# Reading a minibinder interface edit by edit: a dioxygenase beta subunit

The target is the beta subunit of a ring-hydroxylating dioxygenase from Pseudomonadota, and the binder is a helical miniprotein of 83 residues.

Target sequence: MSATPLKAEATTVIDPEIHLRIEDFLTCYAHVLDDGTIDEWPGFFAEDAIYQITTRENCEAGYPIGVLYCEGRGMITDRVKALKTANIFEGHTYCHILGRPSVRQERLGVVAVRSNFSVFRTMEDGKAELFATGKYLDRIDLRDEQPRFLERRVILDSRRIDVLLVLPL

Starting binder sequence: GEERDRRIRELFRKLFPIMRRAYKAYRGGDEEEKQRLLREKDRLMEENRDLVDFLEHGASGPKALNFKQMYNAIMRWINFLEQ

The predicted pose of the binder on its target:
């Protein structure tokens, strides 16, 4: 398995235009989630992509399950259906803050990308609070005009993750 | 303690492949295989009823939170397939 490592590795010199494509892709992803247009979420993933939410502790221990595990765009789509049925988005607003991505070429047209993130949640009473913080460990396919995740692993720094189980990040 | 933690890890090691296969059967339209795997999951959970009860009712504190989150991830999968 060619997963993006949790610990930083040396980056590759990447064409600035490719960096911009990656940044635009990650930004669009964050906007889709923050805007609550969850039906668009599966389209960011390749057909056989892996999406995982786990913790730093689980990642370092090598546990495969984590907090949420989706194998294939079909399962990601089914997760959208479950989330809409649960009606979990009522009354809250989310805002992703993305760090600058570090990029390493894995092979022609495929990059490994590591970035920090934080998500703030604004409650019905207007109070904003830190909802999630951690790292994205991504494998992104750039061979087509539209990039797609081959893998997105959300590695949470917080051990308090029961609230996060129900939302994509 | 450590013996219970070890048994919980072994339970997850067995449940995860069963649920992956059950989901693949669901996606492939193989209802008979899906149900067979869900019954296998039922037997495994019953054989480990003490651990399941602990995860559902008794697990608390920082160390147990991790196991509870993994259990909840598997239960979301189970609930989806059984609905």

The site includes a largely nonpolar target loop from Tyr63 to Gly66, a strand from Val67 to Glu71, and a helix bearing Gly74, Met75, Asp78, Arg79 and Ala82. The binder faces it with its first and third helices.

Nothing here has been measured: every structure and every effect on binding is a computer prediction. Each variant is compared with the parent, the best design so far, which at first is the starting binder. Edits always refer to binder residues.

## Arg20Tyr

Arg20, in the binder's first helix, forms a salt bridge with Glu71 on the target strand. If Arg20Tyr is introduced, the predicted verdict for binding is impairment, and the parent stays.

The variant has no reliably placed complex from which to read contacts. Tyrosine can donate a hydrogen bond but carries no positive charge, so losing the charge pair is the likely cost.

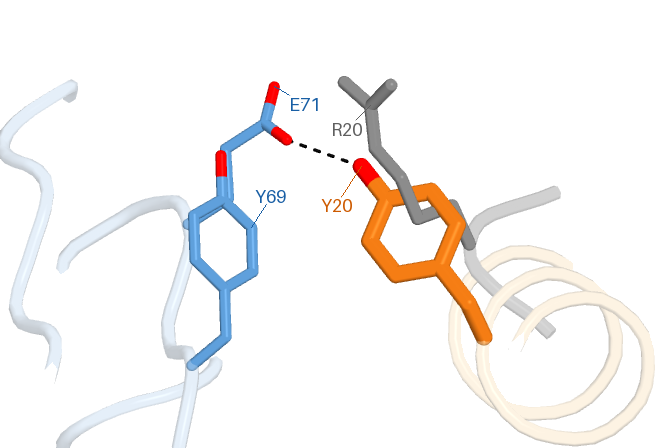
Arg20Tyr, with the old side chain in gray, the new one in orange, and target Tyr69 and Glu71 in blue. These views use one predicted model apiece and draw its polar contacts as dashes; some don't hold up in repeat predictions, and the text doesn't count them.

## Arg20Ala

The same arginine, the partner of target Glu71, now becomes alanine. Variant Arg20Ala is annotated as lowering predicted affinity and is set aside.

Again the binder's placement is uncertain. Since neither a large ring nor a methyl group substitutes for arginine, the position probably depends on charge and reach.

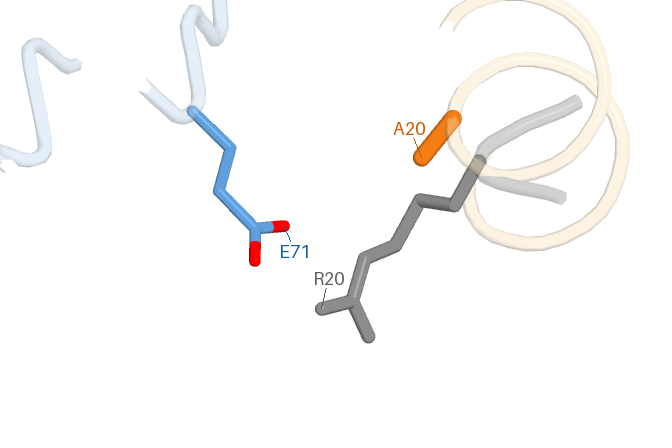
Arg20Ala beside target Glu71.

## Arg27Leu

Arg27 lies two turns farther along the first helix and has no lasting target contact in this parent. With Arg27Leu, the modelled complex seems more loosely bound, so arginine remains.

No dependable binding arrangement emerges, and the parent's contacts do not explain the decline. One possibility is that arginine offers longer-range attraction to acidic target residues, which leucine cannot.

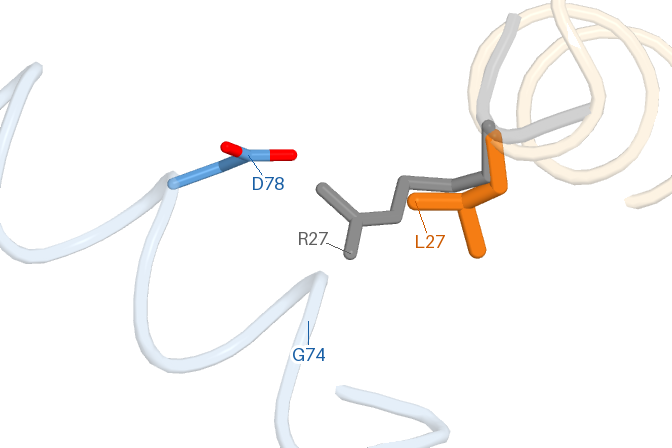
Arg27Leu, laid onto the parent's pose, with target Gly74 and Asp78.

## Tyr26Asn

Tyr26, also in the first helix, makes no consistent contact with the target. The Tyr26Asn variant brings neither gain nor loss in predicted binding and is not carried forward.

Asparagine also stays unengaged. Elsewhere, binder Leu65 meets target Arg159 and binder Phe67 meets target Tyr63, without evident benefit. The ring at position 26 appears dispensable in this parent.

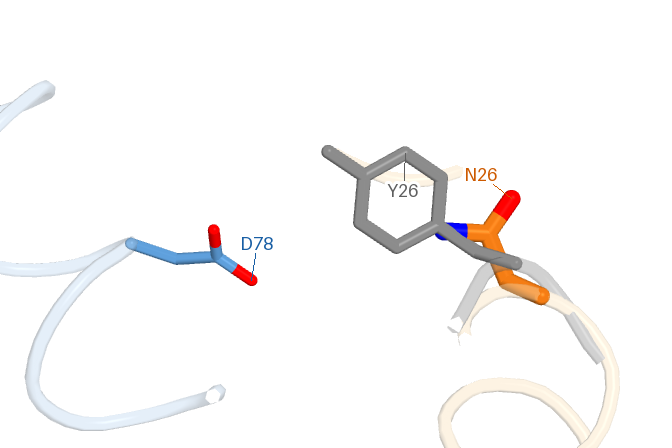
Tyr26Asn, shown with target Asp78.

## Tyr23Trp

Tyr23, in the first helix, rests against target Met75. For Tyr23Trp, the computed affinity annotation is a decline from the parent, and the edit is dropped.

The prediction does not settle on a bound position. Tryptophan is still aromatic, but it is bulkier and lacks the hydroxyl, and either difference could spoil the fit against the target helix.

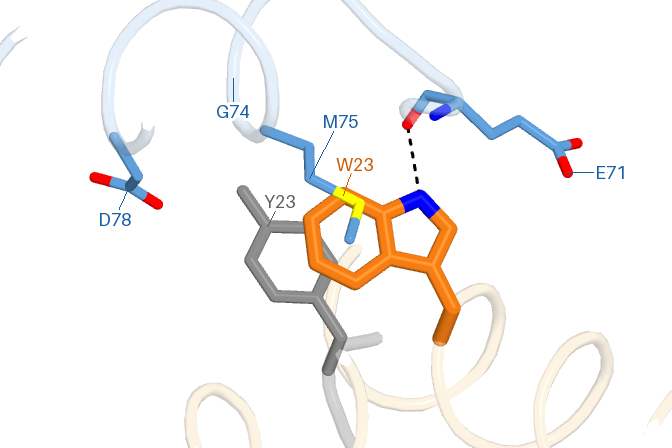
Tyr23Trp with target Glu71, Gly74, Met75 and Asp78.

## Tyr23Val

Here the ring that lies against target Met75 gives way to a short, branched side chain. If Tyr23Val is introduced, binding is expected to suffer, so tyrosine stays.

This complex is also too uncertain to inspect. Valine may fall short of Met75, and it is a modest helix former. Together, the two replacements suggest that hydrophobicity alone is insufficient and that tyrosine's shape or hydroxyl matters.

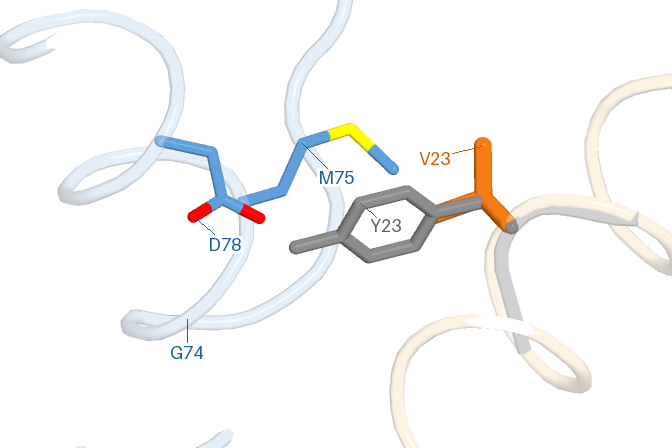
Tyr23Val, laid onto the parent's pose, with target Gly74, Met75 and Asp78.

## Phe16Leu

Phe16, midway along the first helix, sits against target Ile65 and Tyr69. Variant Phe16Leu is annotated as roughly preserving predicted affinity, and the parent is retained.

Leucine keeps Ile65 and exchanges Tyr69 for target Pro64. Binder Pro62, Asn66 and Arg76 also pick up target Arg159, Asn58 and Val166, respectively. A smaller hydrophobic side chain seems adequate for this nonpolar patch.

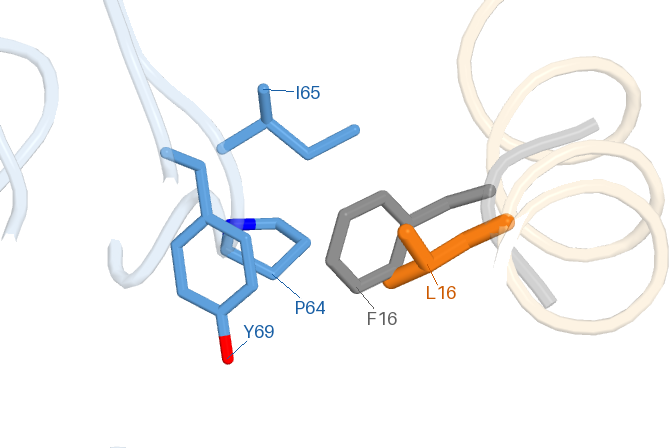
Phe16Leu with target Pro64, Ile65 and Tyr69.

## Phe80Asn

Phe80, near the end of the third helix, only grazes target Asp78. With Phe80Asn, the predicted complex seems less tightly held, and the edit is discarded.

The variant has no trustworthy pose, and so faint a contact hardly accounts for the result. The ring may shelter the interface edge or support its own helix, jobs that suit small, polar asparagine poorly.

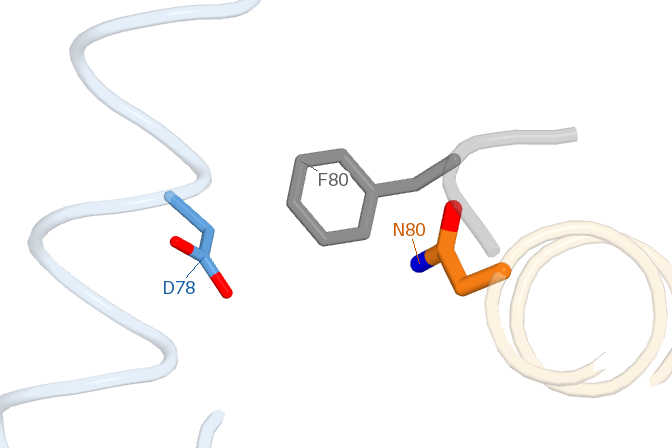
Phe80Asn near target Asp78.

## Gly1Ser

Gly1 sits in the loop at the binder's amino terminus, without a stable target contact. The Gly1Ser variant is about even with the parent in predicted binding and is not adopted.

Serine finds no partner either. A hydrogen bond appears between binder Asn66 and target Thr55, but the edited position is probably too remote to matter.

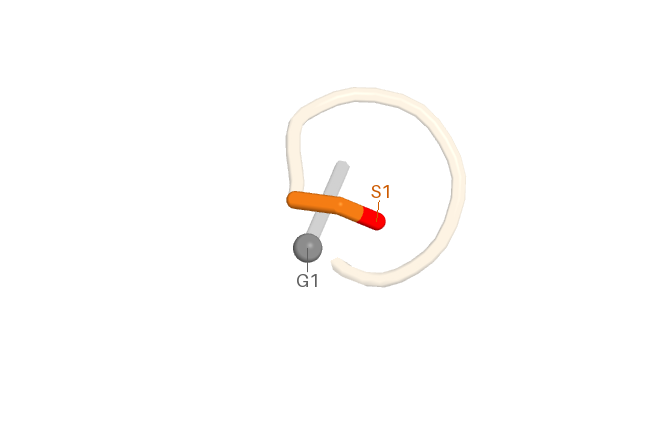
Gly1Ser, with no target residue close enough to be drawn.

## Trp77Ile

Trp77, in the third helix, touches target Tyr69 and Met75. The predicted affinity of Trp77Ile shows no real departure from the parent, which keeps its tryptophan.

Isoleucine holds on to Met75 and gives up Tyr69. Nonpolar contact with the methionine may be most of what this position supplies in this parent.

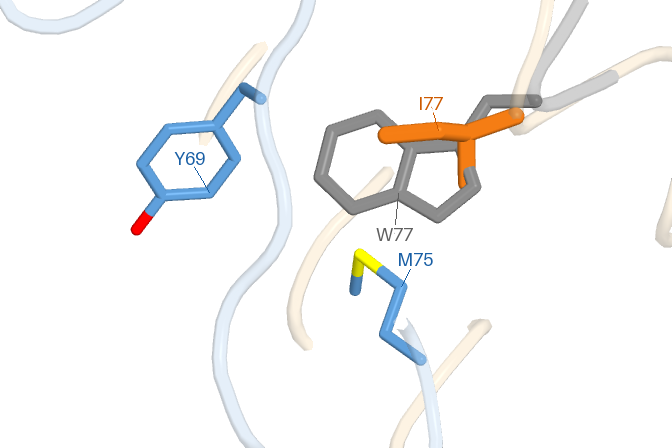
Trp77Ile with target Tyr69 and Met75.

## Arg13Phe

Arg13, in the first helix, has no persistent partner on the target. If Arg13Phe is introduced, the predicted verdict for binding is a large improvement, and this variant becomes the parent.

The new ring lies against target Gly62, Tyr63 and Pro64. Binder Tyr23 also gains a hydrogen bond to target Asp48, while binder Gln69 leaves target Ile161. Aromatic rings fit well against proline and the exposed backbone around glycine, so the gain plausibly comes from burying loop surface that arginine left uncovered.

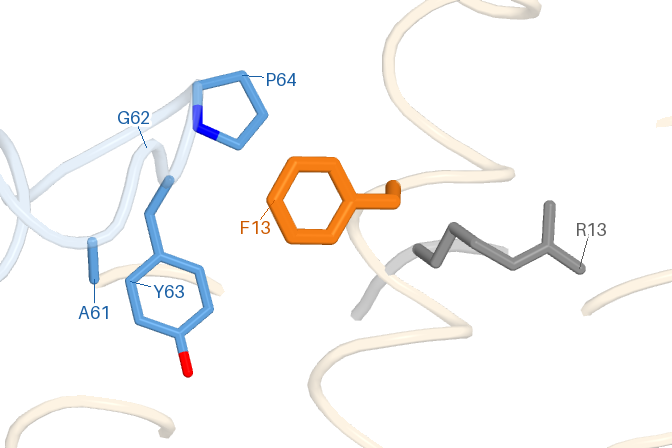
Arg13Phe with target Ala61, Gly62, Tyr63 and Pro64.

## Arg9Leu

Arg9, one helical turn before binder Phe13, leans on target Tyr63. Variant Arg9Leu is annotated as greatly enhancing predicted affinity. It becomes the parent, carrying Arg9Leu/Arg13Phe.

Leucine touches the same tyrosine. Binder Phe12 gains contact with target Ile65, and binder Tyr23 with target Asp48 and Gly72. Meanwhile, binder Phe13 releases target Gly62 and Tyr63, and binder Trp77 releases target Ile65. Leucine probably covers the tyrosine ring without the cost of pulling a charged group away from water. An edit can thus matter greatly while keeping the same partner.

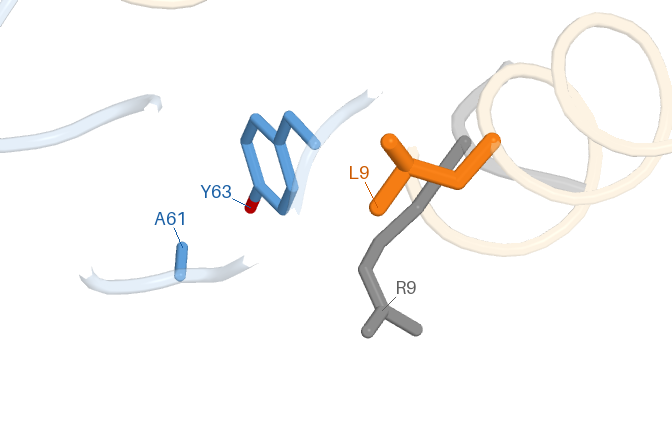
Arg9Leu with target Ala61 and Tyr63.

## Arg27Val

In the current parent, Arg27 lies against target Glu47 and Asp48 and forms salt bridges with both. With Arg27Val, the modelled complex seems far more loosely bound, and the edit is rejected.

Valine makes no lasting contact. Binder Tyr23 also loses its hydrogen bond and packing with target Asp48, and binder Arg20 its packing with target Glu71. As with Arg27Leu, the likely lesson is that a long, positive side chain suits the acidic surface facing this end of the helix.

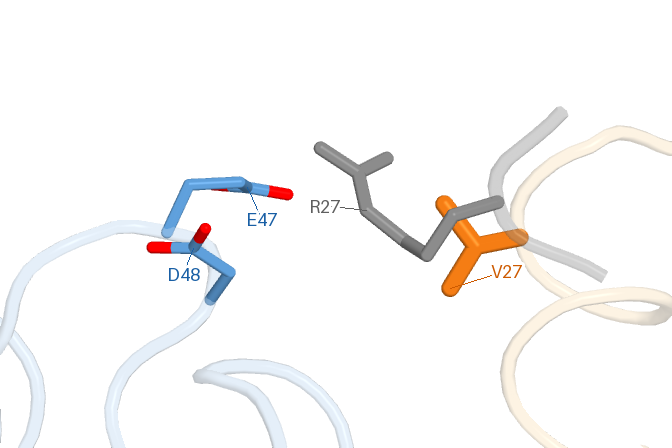
Arg27Val with target Glu47 and Asp48.

## Ala73Leu

Ala73, in the third helix, lightly brushes the target from Ile65 through Tyr69. The Ala73Leu variant is one to drop, as it is predicted to bind worse.

Leucine presses on target Ile65, Val67 and Leu68, and the binder shifts. Its Tyr23 leaves target Asp48 and Glu71 for Met75 and Asp78, while its Lys24 forms a salt bridge with target Glu71. Alanine probably lets the helix approach the strand closely, so added bulk makes contacts at the expense of the overall fit.

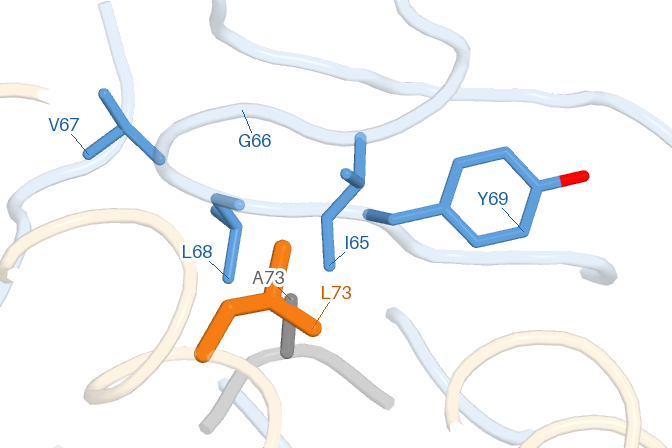
Ala73Leu with target Ile65, Gly66, Val67, Leu68 and Tyr69.

## Phe80Val

In this parent, Phe80 rests on Gly74 and Met75 of the target helix. For Phe80Val, the computed affinity annotation is a decline, so phenylalanine stays.

Valine has no steady hold on the target, and the pose changes. Binder Arg20 meets target Tyr69, binder Tyr23 trades target Asp48 for Met75 and Asp78, and binder Phe12 loses target Ile65. With both asparagine and valine faring worse, position 80 seems to need the reach of a large side chain.

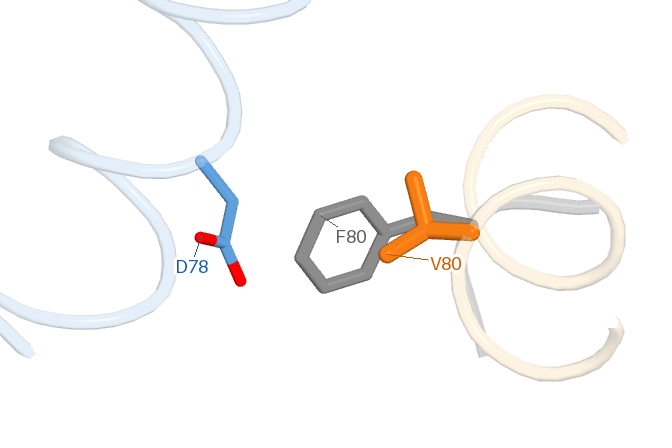
Phe80Val near target Asp78, with the old binder laid onto the new pose.

## Arg76Phe

Arg76, in the third helix, donates a hydrogen bond to the backbone of target Val67 and sits near the like charge of target Arg79. If Arg76Phe is introduced, binding is predicted to improve, and the edit joins Arg9Leu/Arg13Phe in the parent.

Phenylalanine nestles against target Arg79, Ala82 and Leu164. The binder shifts, its Arg20 packing against target Tyr69 instead of Glu71, and its Tyr23 leaving target Asp48 to hydrogen-bond with the backbone of Gly74 and Met75. Relief of repulsion and new nonpolar contact probably outweigh the lost bond to Val67, although this edit cannot separate the two effects.

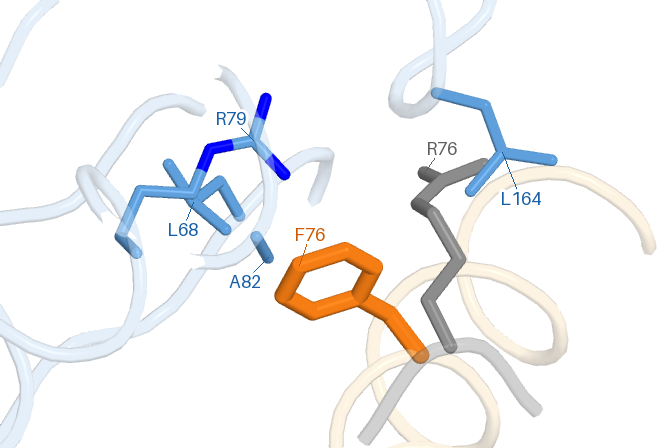
Arg76Phe with target Leu68, Arg79, Ala82 and Leu164, the old binder laid onto the new pose.

## Tyr26Lys

Tyr26 now makes glancing contact with target Asp78. Variant Tyr26Lys is annotated as lowering predicted affinity and is left behind.

Lysine likewise only skims Asp78 and forms no salt bridge. Binder Phe67 gains target Tyr63, while binder Phe16 loses target Pro64. These changes do not clearly explain the decline, especially as asparagine is tolerated here in the starting binder. Placing opposite charges near each other does not ensure that they pair.

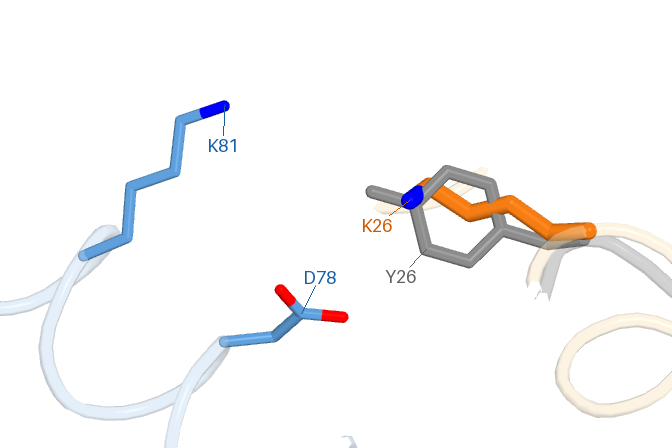
Tyr26Lys with target Asp78 and Lys81.

## Phe16Glu

Phe16 now covers target Pro64, Ile65 and Tyr69. With Phe16Glu, the predicted complex seems much more loosely bound, and the parent stands.

Glutamate retains only the Ile65 contact. It probably pays twice, by losing packing and by putting a charge against a nonpolar surface. The earlier tolerance of leucine suggests that hydrophobicity matters more here than aromaticity.

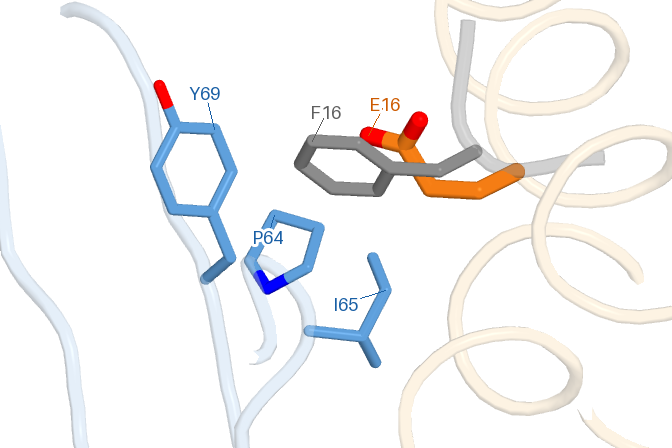
Phe16Glu with target Pro64, Ile65 and Tyr69.

## The overall design

The best design of the series is Arg9Leu/Arg13Phe/Arg76Phe. It is predicted to bind far better than the starting binder, and its interface is modelled with confidence.

Final binder sequence: GEERDRRILELFFKLFPIMRRAYKAYRGGDEEEKQRLLREKDRLMEENRDLVDFLEHGASGPKALNFKQMYNAIMFWINFLEQ

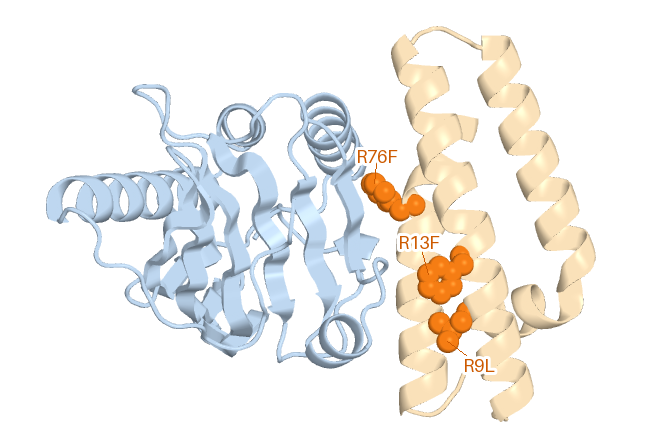
The whole final complex, with the target in pale blue, the binder in pale orange, and the side chains of Arg9Leu/Arg13Phe/Arg76Phe as orange spheres.

## What this target wants from a binder

The predictions favor nonpolar cover for the target's Tyr63, Pro64 and Ile65: leucine at binder position 9, phenylalanine at 13 and a hydrophobic residue at 16. Binder Met70 and Ile74 complete this patch, though no variant tests them.

Farther along the first helix, they favor charged and polar groups. In the final model, binder Arg20 and Lys24 pair with target Glu71, and binder Arg27 with target Asp78. Binder Tyr23 combines packing with hydrogen bonds to the target helix.

On the third helix, they favor a small residue at 73 against the target strand, phenylalanine at 76 beside target Arg79, and a large ring at 80. Binder Trp77 contacts both the target strand and helix, although isoleucine does about as well in the starting binder.

The changes to avoid, by these predictions, are a negative charge at binder position 16, loss of arginine at 20 or 27, tryptophan or valine at 23, lysine at 26, added bulk at 73 and a small side chain at 80. Arginine is best judged by its surroundings: it is favored opposite the target's acidic residues, while hydrophobic side chains are favored against the nonpolar loop and beside target Arg79.